An isoleucine sat in the middle of this site, on a strand whose backbone was open to pairing with a binder. It belonged to our target, a PqqD family protein from Candidatus Methanodesulfokores washburnensis. Every verdict on binding here came from a prediction of the interface, so structures and outcomes alike were computed, not measured.

The target sequence: MMRVKPKLREDHMQDALYIFDEETGYIFELNSTAALIWDMIKEGLSEEEIFKKLREIFGEDDSKIMSDLDNFIRKLLEYHLITKE

The starting design, an 80-residue minibinder: MSEEEELEANLRYLEKIGDRSIEEEVEDEEERERRKRRMRRLFRALGPETIRKAAEYYERKEERSGSSAEIPVFYIYDIF

Folding the sequences together gives this model.
Amino acid sequence: MMRVKPKLREDHMQDALYIFDEETGYIFELNSTAALIWDMIKEGLSEEEIFKKLREIFGEDDSKIMSDLDNFIRKLLEYHLITKE
Amino acid sequence: MSEEEELEANLRYLEKIGDRSIEEEVEDEEERERRKRRMRRLFRALGPETIRKAAEYYERKEERSGSSAEIPVFYIYDIF
């Protein structure tokens, strides 16, 4: 189960999500697709559930969706923006 | 001070830090200007409270270290 780091400041814009981490001073700009995935993680969806929703929304093939999703989750873990149980 | 004046002061501070960091790390003038424009667009997209918190964070960081702060910004665009 993935959980987002507490005490992040989020500013949702039309084309992007901005995150400021008050503990590190790091600022993140996520494109619209990344922002959508971020919000699904906050809602408690599993990686498999997120994959299925992305298939419904986008016309990309399964391997590209899976690869991009996996890479994005690894980046979030690397930046300590999420934890995985 | 008005809410608008506070926002502009905080933005000017963050832009000053960003400009200084870019000047120190980048020698090419056109690349400097490109990076400055990108960073300014990002700051102005942030909400006023986020800008205030960021300015507070970096003011404290510079005060405690006595040296120029760098503002780490990460762009996550590698997803379809």

The binder laid a strand, positions 72 to 76, alongside target I27, E29 and N31. Its second helix rested on target Y18, its third covered target F20, and its tail reached the helices around target T33 and D68. Each step mutated the best binder so far, which we will call the reference.

## Step 1: position 43

Mutating F to H at position 43 made the design rank lower, and it was dropped. Either ring, on the second helix, only grazed target I27. Yet hydrogen bonds to target I27, E29 and N31 were lost along the binder's strand and just beyond it, so the more polar histidine may have disturbed the packing that positioned that strand.

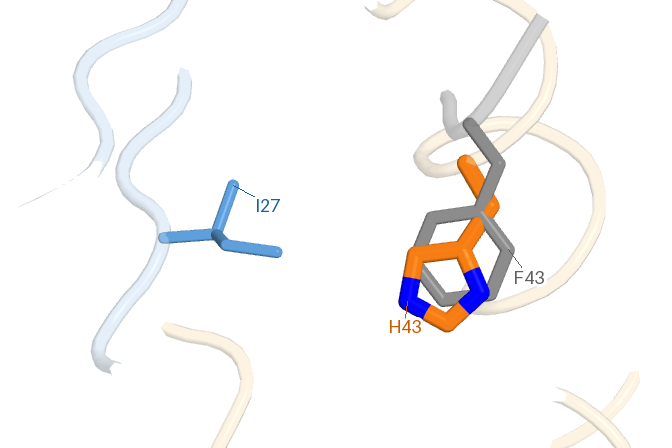
F to H at position 43 beside target I27, with the old side chain gray, the new one orange and the target blue. The close-ups each come from a single predicted structure, whose polar contacts are dashed; the text goes by what most predictions agree on, which may be fewer bonds.

## Step 2: position 74

With F to V at position 74, predicted affinity rose, giving a new reference. Valine kept the strand's backbone bonds to target I27 and E29 and lay against target Y26, F28 and Y79, as phenylalanine had. No added contact explained the gain, but branched valine favors strand geometry, which may have helped.

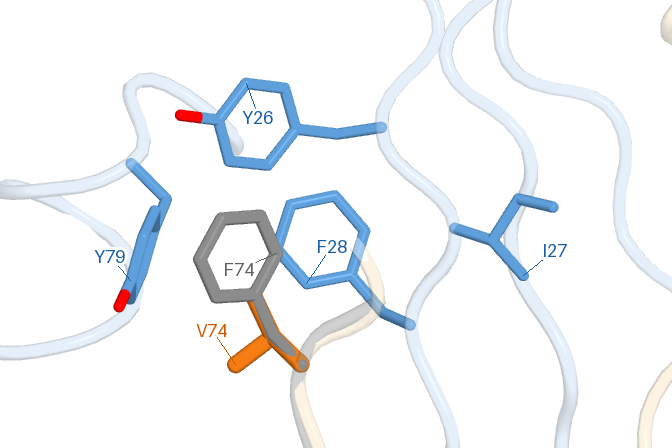
F to V at position 74, with target Y26, I27, F28 and Y79.

## Step 3: position 72

The mutation P to R at position 72 ranked better and was carried forward. Like proline, arginine leaned on target Y26 and paired with the backbone of target I27. Elsewhere, binder L46 reached target I27, while binder T50 lost a hydrogen bond to target R9. Removing proline's ring plausibly let the start of the strand settle more comfortably.

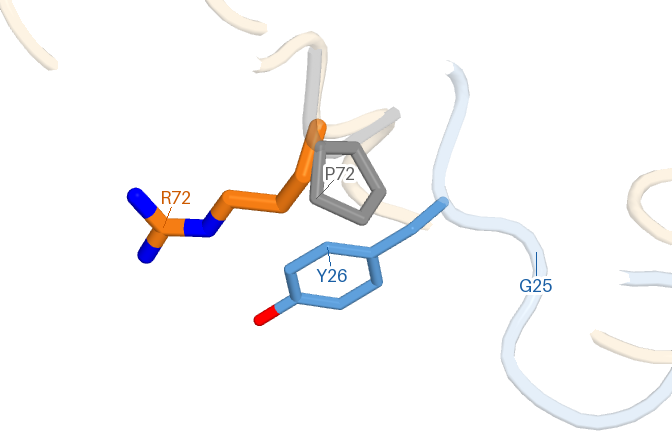
P to R at position 72, near target G25 and Y26.

## Step 4: position 73

Changing V to I at position 73 left predicted binding about the same, and the reference stood. Both strand residues merely brushed target I27, so the extra carbon apparently found little to do.

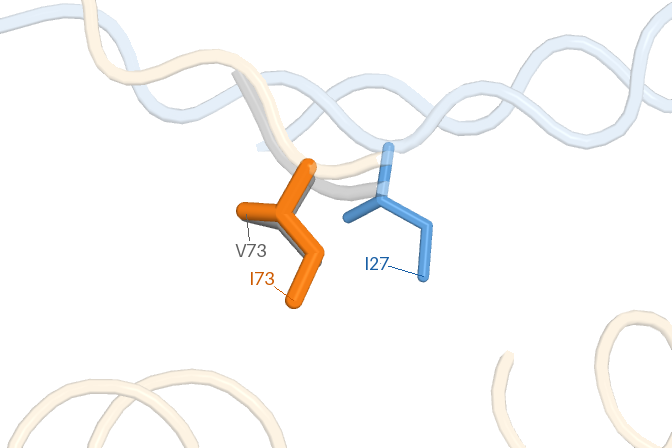
V to I at position 73, beside target I27.

## Step 5: position 71

Next came I to L at position 71, which ranked level with the reference and was not kept. This loop residue made only glancing contact with target I27 in either form, and the exchange preserved its size and hydrophobic character.

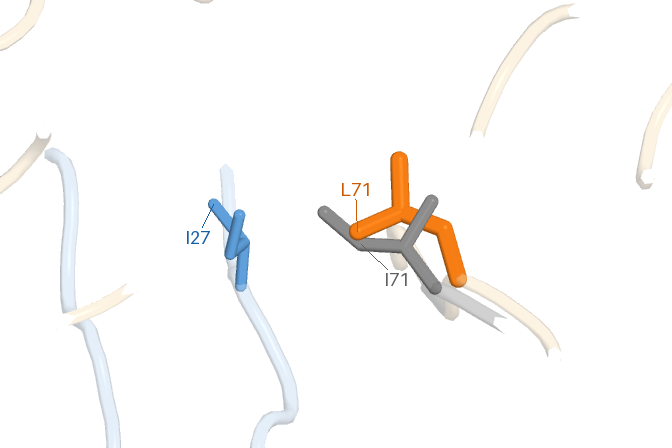
I to L at position 71, with target I27.

## Step 6: positions 42, 46, 49 and 80

This step combined L to I at positions 42 and 46, E to I at position 49 and F to E at position 80. Predicted binding was weaker, and the set was discarded. Binder I42 and I46 still met target Y18 but no longer reached target I27. At the tail, glutamate gave up phenylalanine's packing around target F58 and I65, making a backbone hydrogen bond to target K64 instead. The strand also lost its backbone bond to target N31. No single mutation could be blamed.

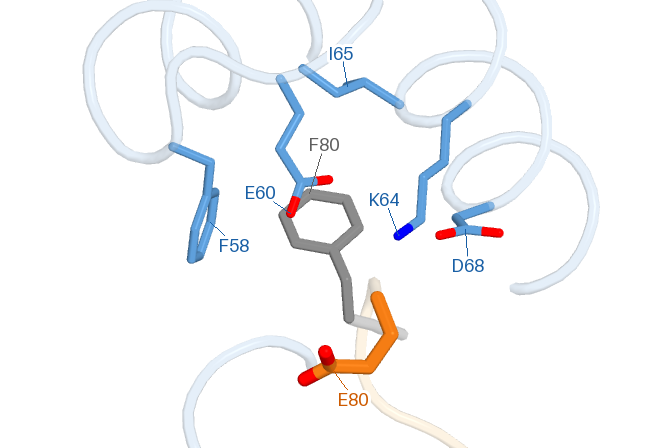
F to E at position 80, with target F58, E60, K64, I65 and D68.

## Step 7: positions 45, 46, 75 and 76

Together, A to L at position 45, L to S at position 46, Y to K at position 75 and I to E at position 76 ranked far lower, so the reference held. The variant could not be placed reliably on the target. In the reference, binder L46 had touched target Y18 and I27, and binder I76 had nestled against target L30 and F72. Polar replacements at those hydrophobic contacts were plausible culprits.

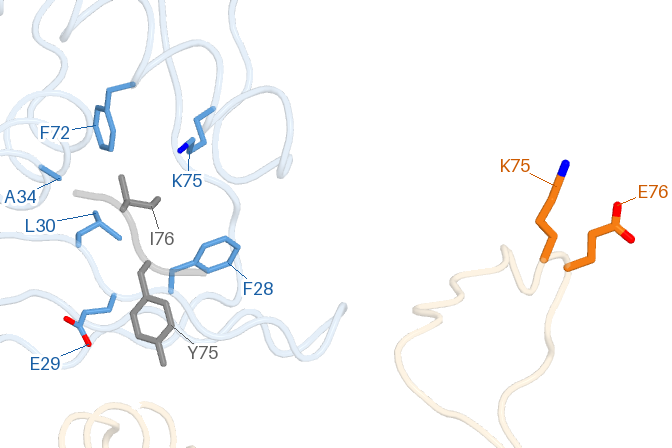
I to E at position 76 and Y to K at position 75, laid onto the earlier pose near target E29, L30, F72 and K75.

## Step 8: positions 43, 50, 71 and 72

With F to Y at position 43, T to V at position 50, I to D at position 71 and R to Y at position 72, predicted affinity fell sharply, and none was retained. No trustworthy arrangement of the complex emerged. Valine could not have made binder T50's side-chain hydrogen bond to target D11, but that was only one possible cause.

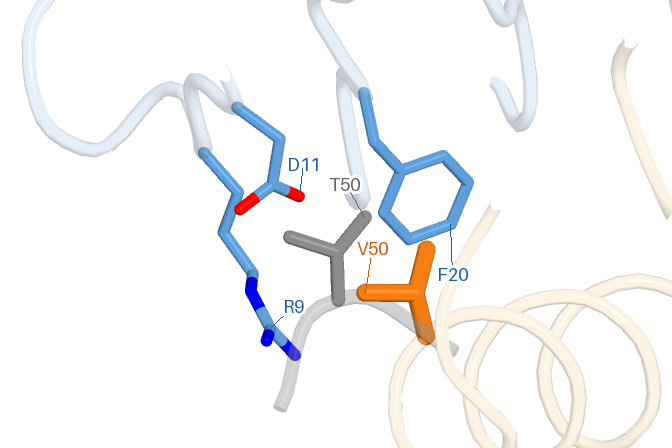
T to V at position 50, with target R9, D11 and F20.

## Step 9: positions 21, 47, 73 and 76

A design carrying S to T at position 21, G to S at position 47, V to I at position 73 and I to L at position 76 was predicted to bind more tightly and became the reference. In the loop, serine kept glycine's backbone bond to target D11 and added a bond through its hydroxyl. On the strand, leucine retained packing with target L30, F72 and K75 and gained target F28, though its backbone bond to target N31 went. Binder positions 21 and 73 had little or no contact, making 47 and 76 the likelier contributors, although neither was isolated.

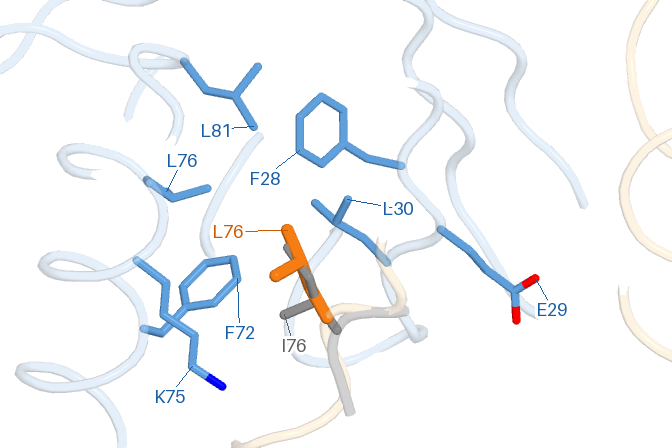
I to L at position 76, among target F28, E29, L30, F72 and K75.

## Step 10: position 53

Mutating K to L at position 53 made no real difference to the ranking, so lysine stayed. On the third helix, leucine preserved the contact with target F20 and added one with target R9. Lysine's long carbon chain may already have covered that ring adequately.

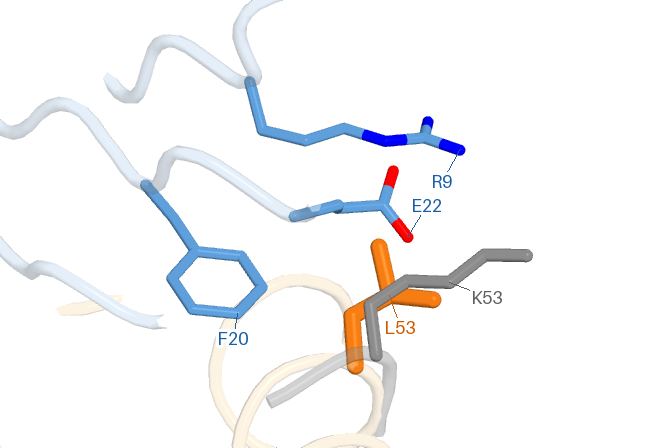
K to L at position 53, with target R9, F20 and E22.

## Step 11: positions 42, 49, 57 and 72

Here the mutations were L to N at position 42, E to M at position 49, Y to E at position 57 and R to H at position 72. The design ranked far worse and was set aside. Binder position 49 lost its salt bridge to target R9, position 57 lost its hold on target F20, T24 and G25, and binder S47 let go of target D11. Binder H72 still paired with the target strand, and binder N42 found hydrogen bonds to target D15 and Y18. New polar contacts along the second helix apparently could not make up for the losses along the third.

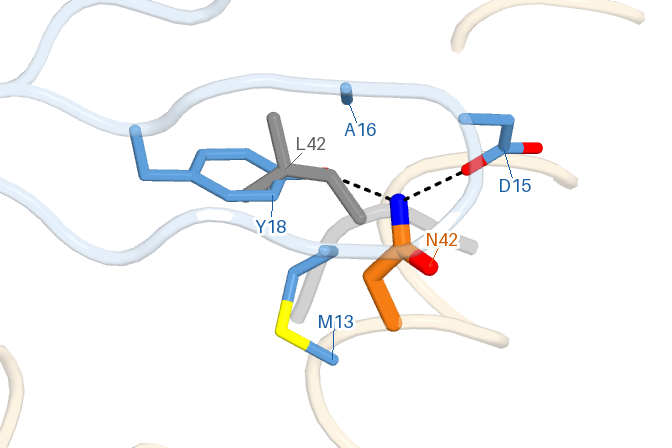
L to N at position 42, with the old binder laid onto the new pose near target M13, D15, A16 and Y18.

## Step 12: position 46

After L to N at position 46, predicted binding was far weaker, and leucine remained. Both loop residues touched target Y18, while binder L42 lost target I27 and binder I79 gained target I37. Those small shifts hardly explained so large a fall. Perhaps a polar amide was costly to bury against the aromatic ring, or leucine supported the binder's own fold.

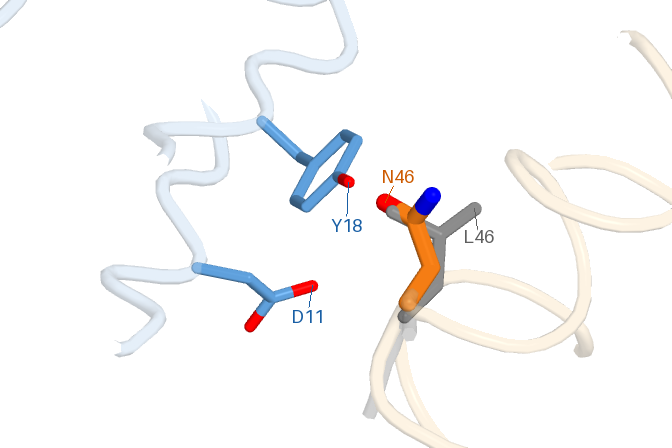
L to N at position 46, beside target D11 and Y18.

## Step 13: position 80

The mutation F to Q at position 80 ranked about the same and was not adopted. The terminal phenylalanine had lain against target T33, L54, F58, I65 and D68, whereas glutamine only skimmed target K64 and D68. That extensive-looking packing seemed to contribute little.

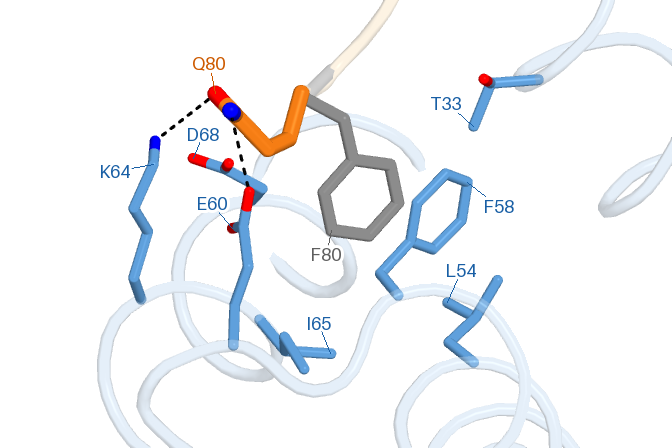
F to Q at position 80, with target T33, L54, F58, K64, I65 and D68.

## Step 14: position 16

With K to R at position 16, predicted affinity held steady, as did the reference. This first-helix position kept its positive charge and had no lasting contact with the target in either form.

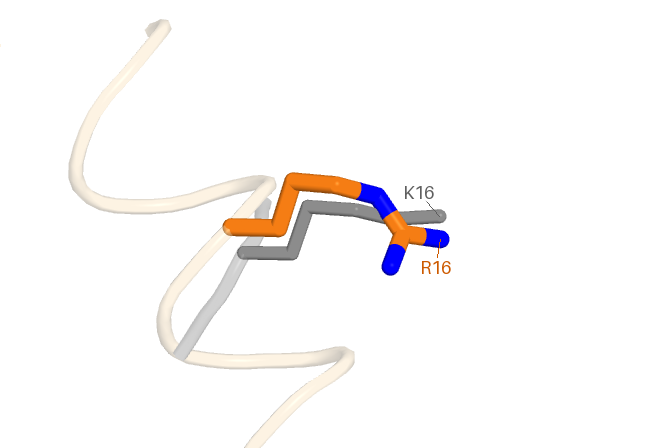
K to R at position 16, with no target residue close enough to be drawn.

## Step 15: positions 58, 75, 76 and 80

Combining Y to H at position 58, Y to F at position 75, L to E at position 76 and F to M at position 80 gave a design predicted to bind far more weakly, which was dropped. Binder H58 lost tyrosine's hydrogen bond to the backbone of target G25. Binder E76 lost leucine's hydrophobic packing and its backbone pairing with target E29. Binder F75 still met target E29, while binder M80 made little contact. As in step 7, a charge at position 76 was a suspect, but again it came with other mutations.

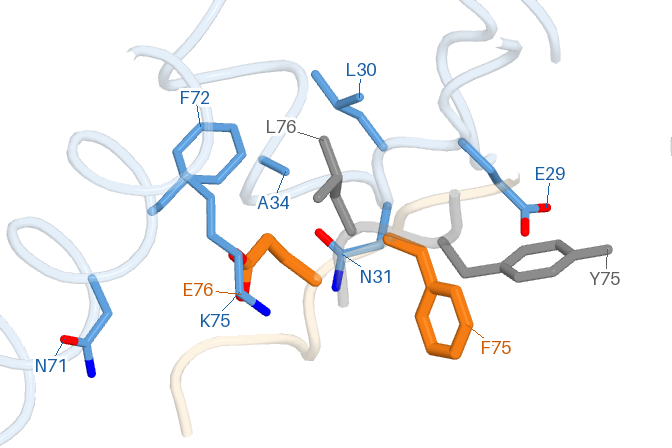
L to E at position 76 and Y to F at position 75, near target E29, L30, N31, F72 and K75.

## Step 16: positions 45, 47, 57 and 79

The set A to K at position 45, S to K at position 47, Y to Q at position 57 and I to K at position 79 ranked much lower and went no further. Binder K45 still touched target Y18, but binder K47 lacked serine's side-chain bond to target D11. Glutamine kept target F20 while losing tyrosine's contacts with target T24 and G25. Binder K79 gave up packing on target T33 and D68 and sat near target K64, where added positive charge may have been unwelcome.

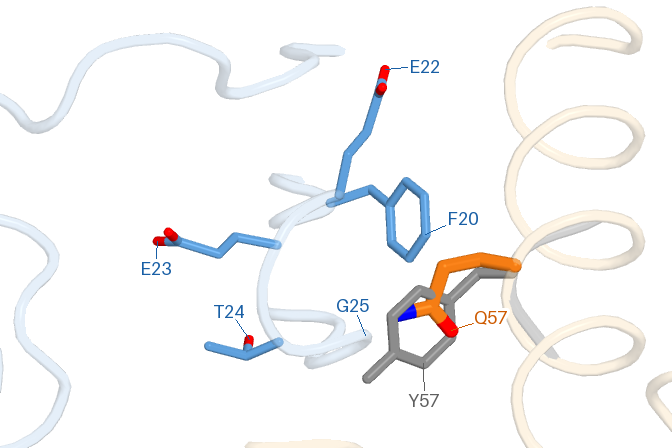
Y to Q at position 57, with target F20, E22, T24 and G25.

## Step 17: position 47

Changing S to N at position 47 left the rank essentially unchanged, so serine stayed. Asparagine also bonded to target D11 through both backbone and side chain, suggesting that either small donor could serve that carboxylate.

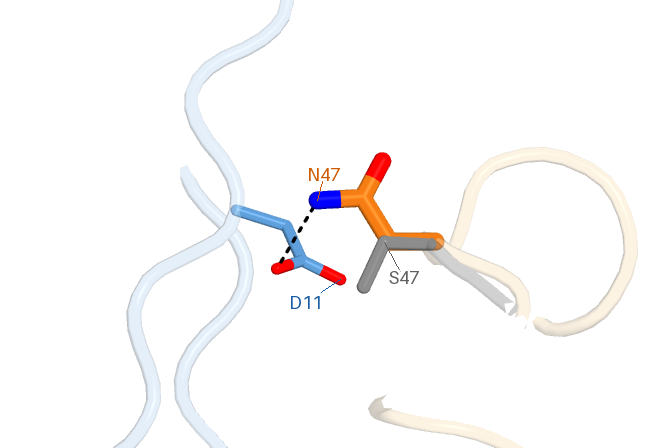
S to N at position 47, beside target D11.

## Step 18: position 72

For R to K at position 72, predicted binding was about as strong as before, and arginine was retained. Lysine reproduced the packing on target Y26 and the backbone bond to target I27, so the gain in step 3 probably needed nothing unique to arginine.

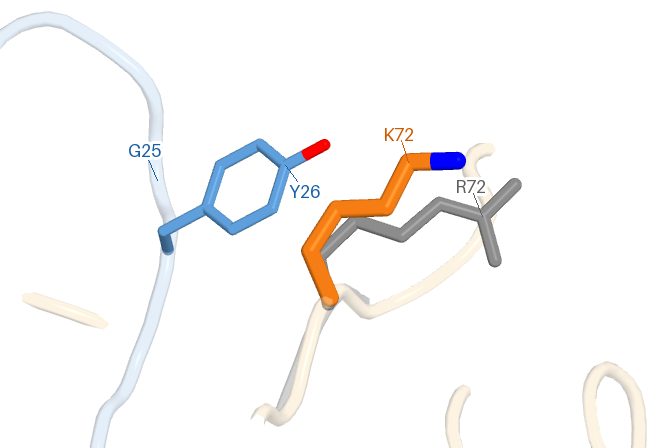
R to K at position 72, near target G25 and Y26.

## Step 19: positions 24, 53, 77 and 79

With E to R at position 24, K to L at position 53, Y to G at position 77 and I to D at position 79, the design ranked higher and became the reference. Binder D79 traded packing on target T33 and D68 for a salt bridge with target K75. Glycine replaced tyrosine's packing on target N31 with a backbone hydrogen bond, and binder position 76 regained its pairing there. Binder R24 made no steady contact, and binder L53, against target R9 and F20, had been neutral alone. That pointed to the tail, where flexible glycine may have helped aspartate reach its partner, though neither was tested separately.

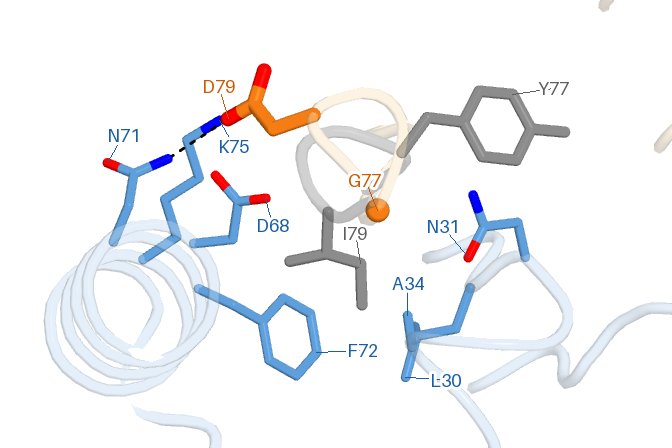
I to D at position 79 and Y to G at position 77, with target N31, D68, F72 and K75.

## What the predictions favored

The design from step 19 was the best overall. It carried the mutations of steps 2, 3, 9 and 19 and ranked far better than the start, with a confidently predicted interface.

Its sequence: MSEEEELEANLRYLEKIGDRTIEREVEDEEERERRKRRMRRLFRALSPETIRLAAEYYERKEERSGSSAEIRIVYLGDDF

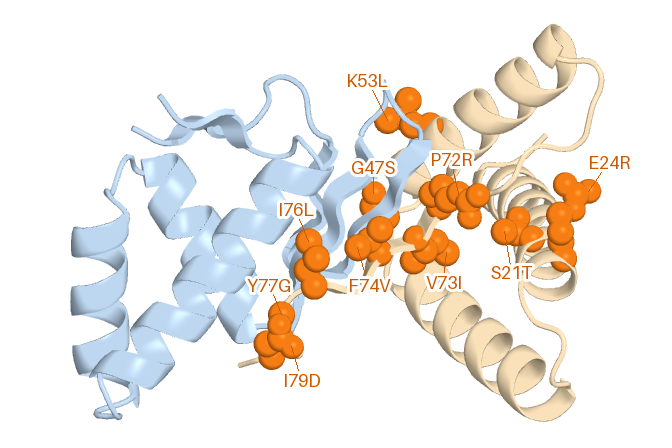
The whole final complex, with the target pale blue, the binder pale orange and side chains that differ from the start as orange spheres.

The predictions favored a binder strand paired with target I27, E29 and N31. Along it, they preferred arginine or lysine to proline at position 72, valine to phenylalanine at 74, and a hydrophobic residue at 76 facing target L30 and F72.

Around the binder's helices, the best designs kept leucines at 42 and 46 against target Y18, serine or asparagine at 47 and threonine at 50 for target D11, and tyrosines at 57 and 58 for the backbone of target T24 and G25. In the tail, glycine at 77 with aspartate at 79, near target K75, belonged to the favored combination, while the ring at 80 appeared dispensable when tested alone.

The clearest things to avoid in these predictions were asparagine at binder position 46 and histidine at 43, each unfavorable by itself. Glutamate at 76 and the loss of tyrosine at 57 recurred in far lower-ranked designs, although always alongside other mutations.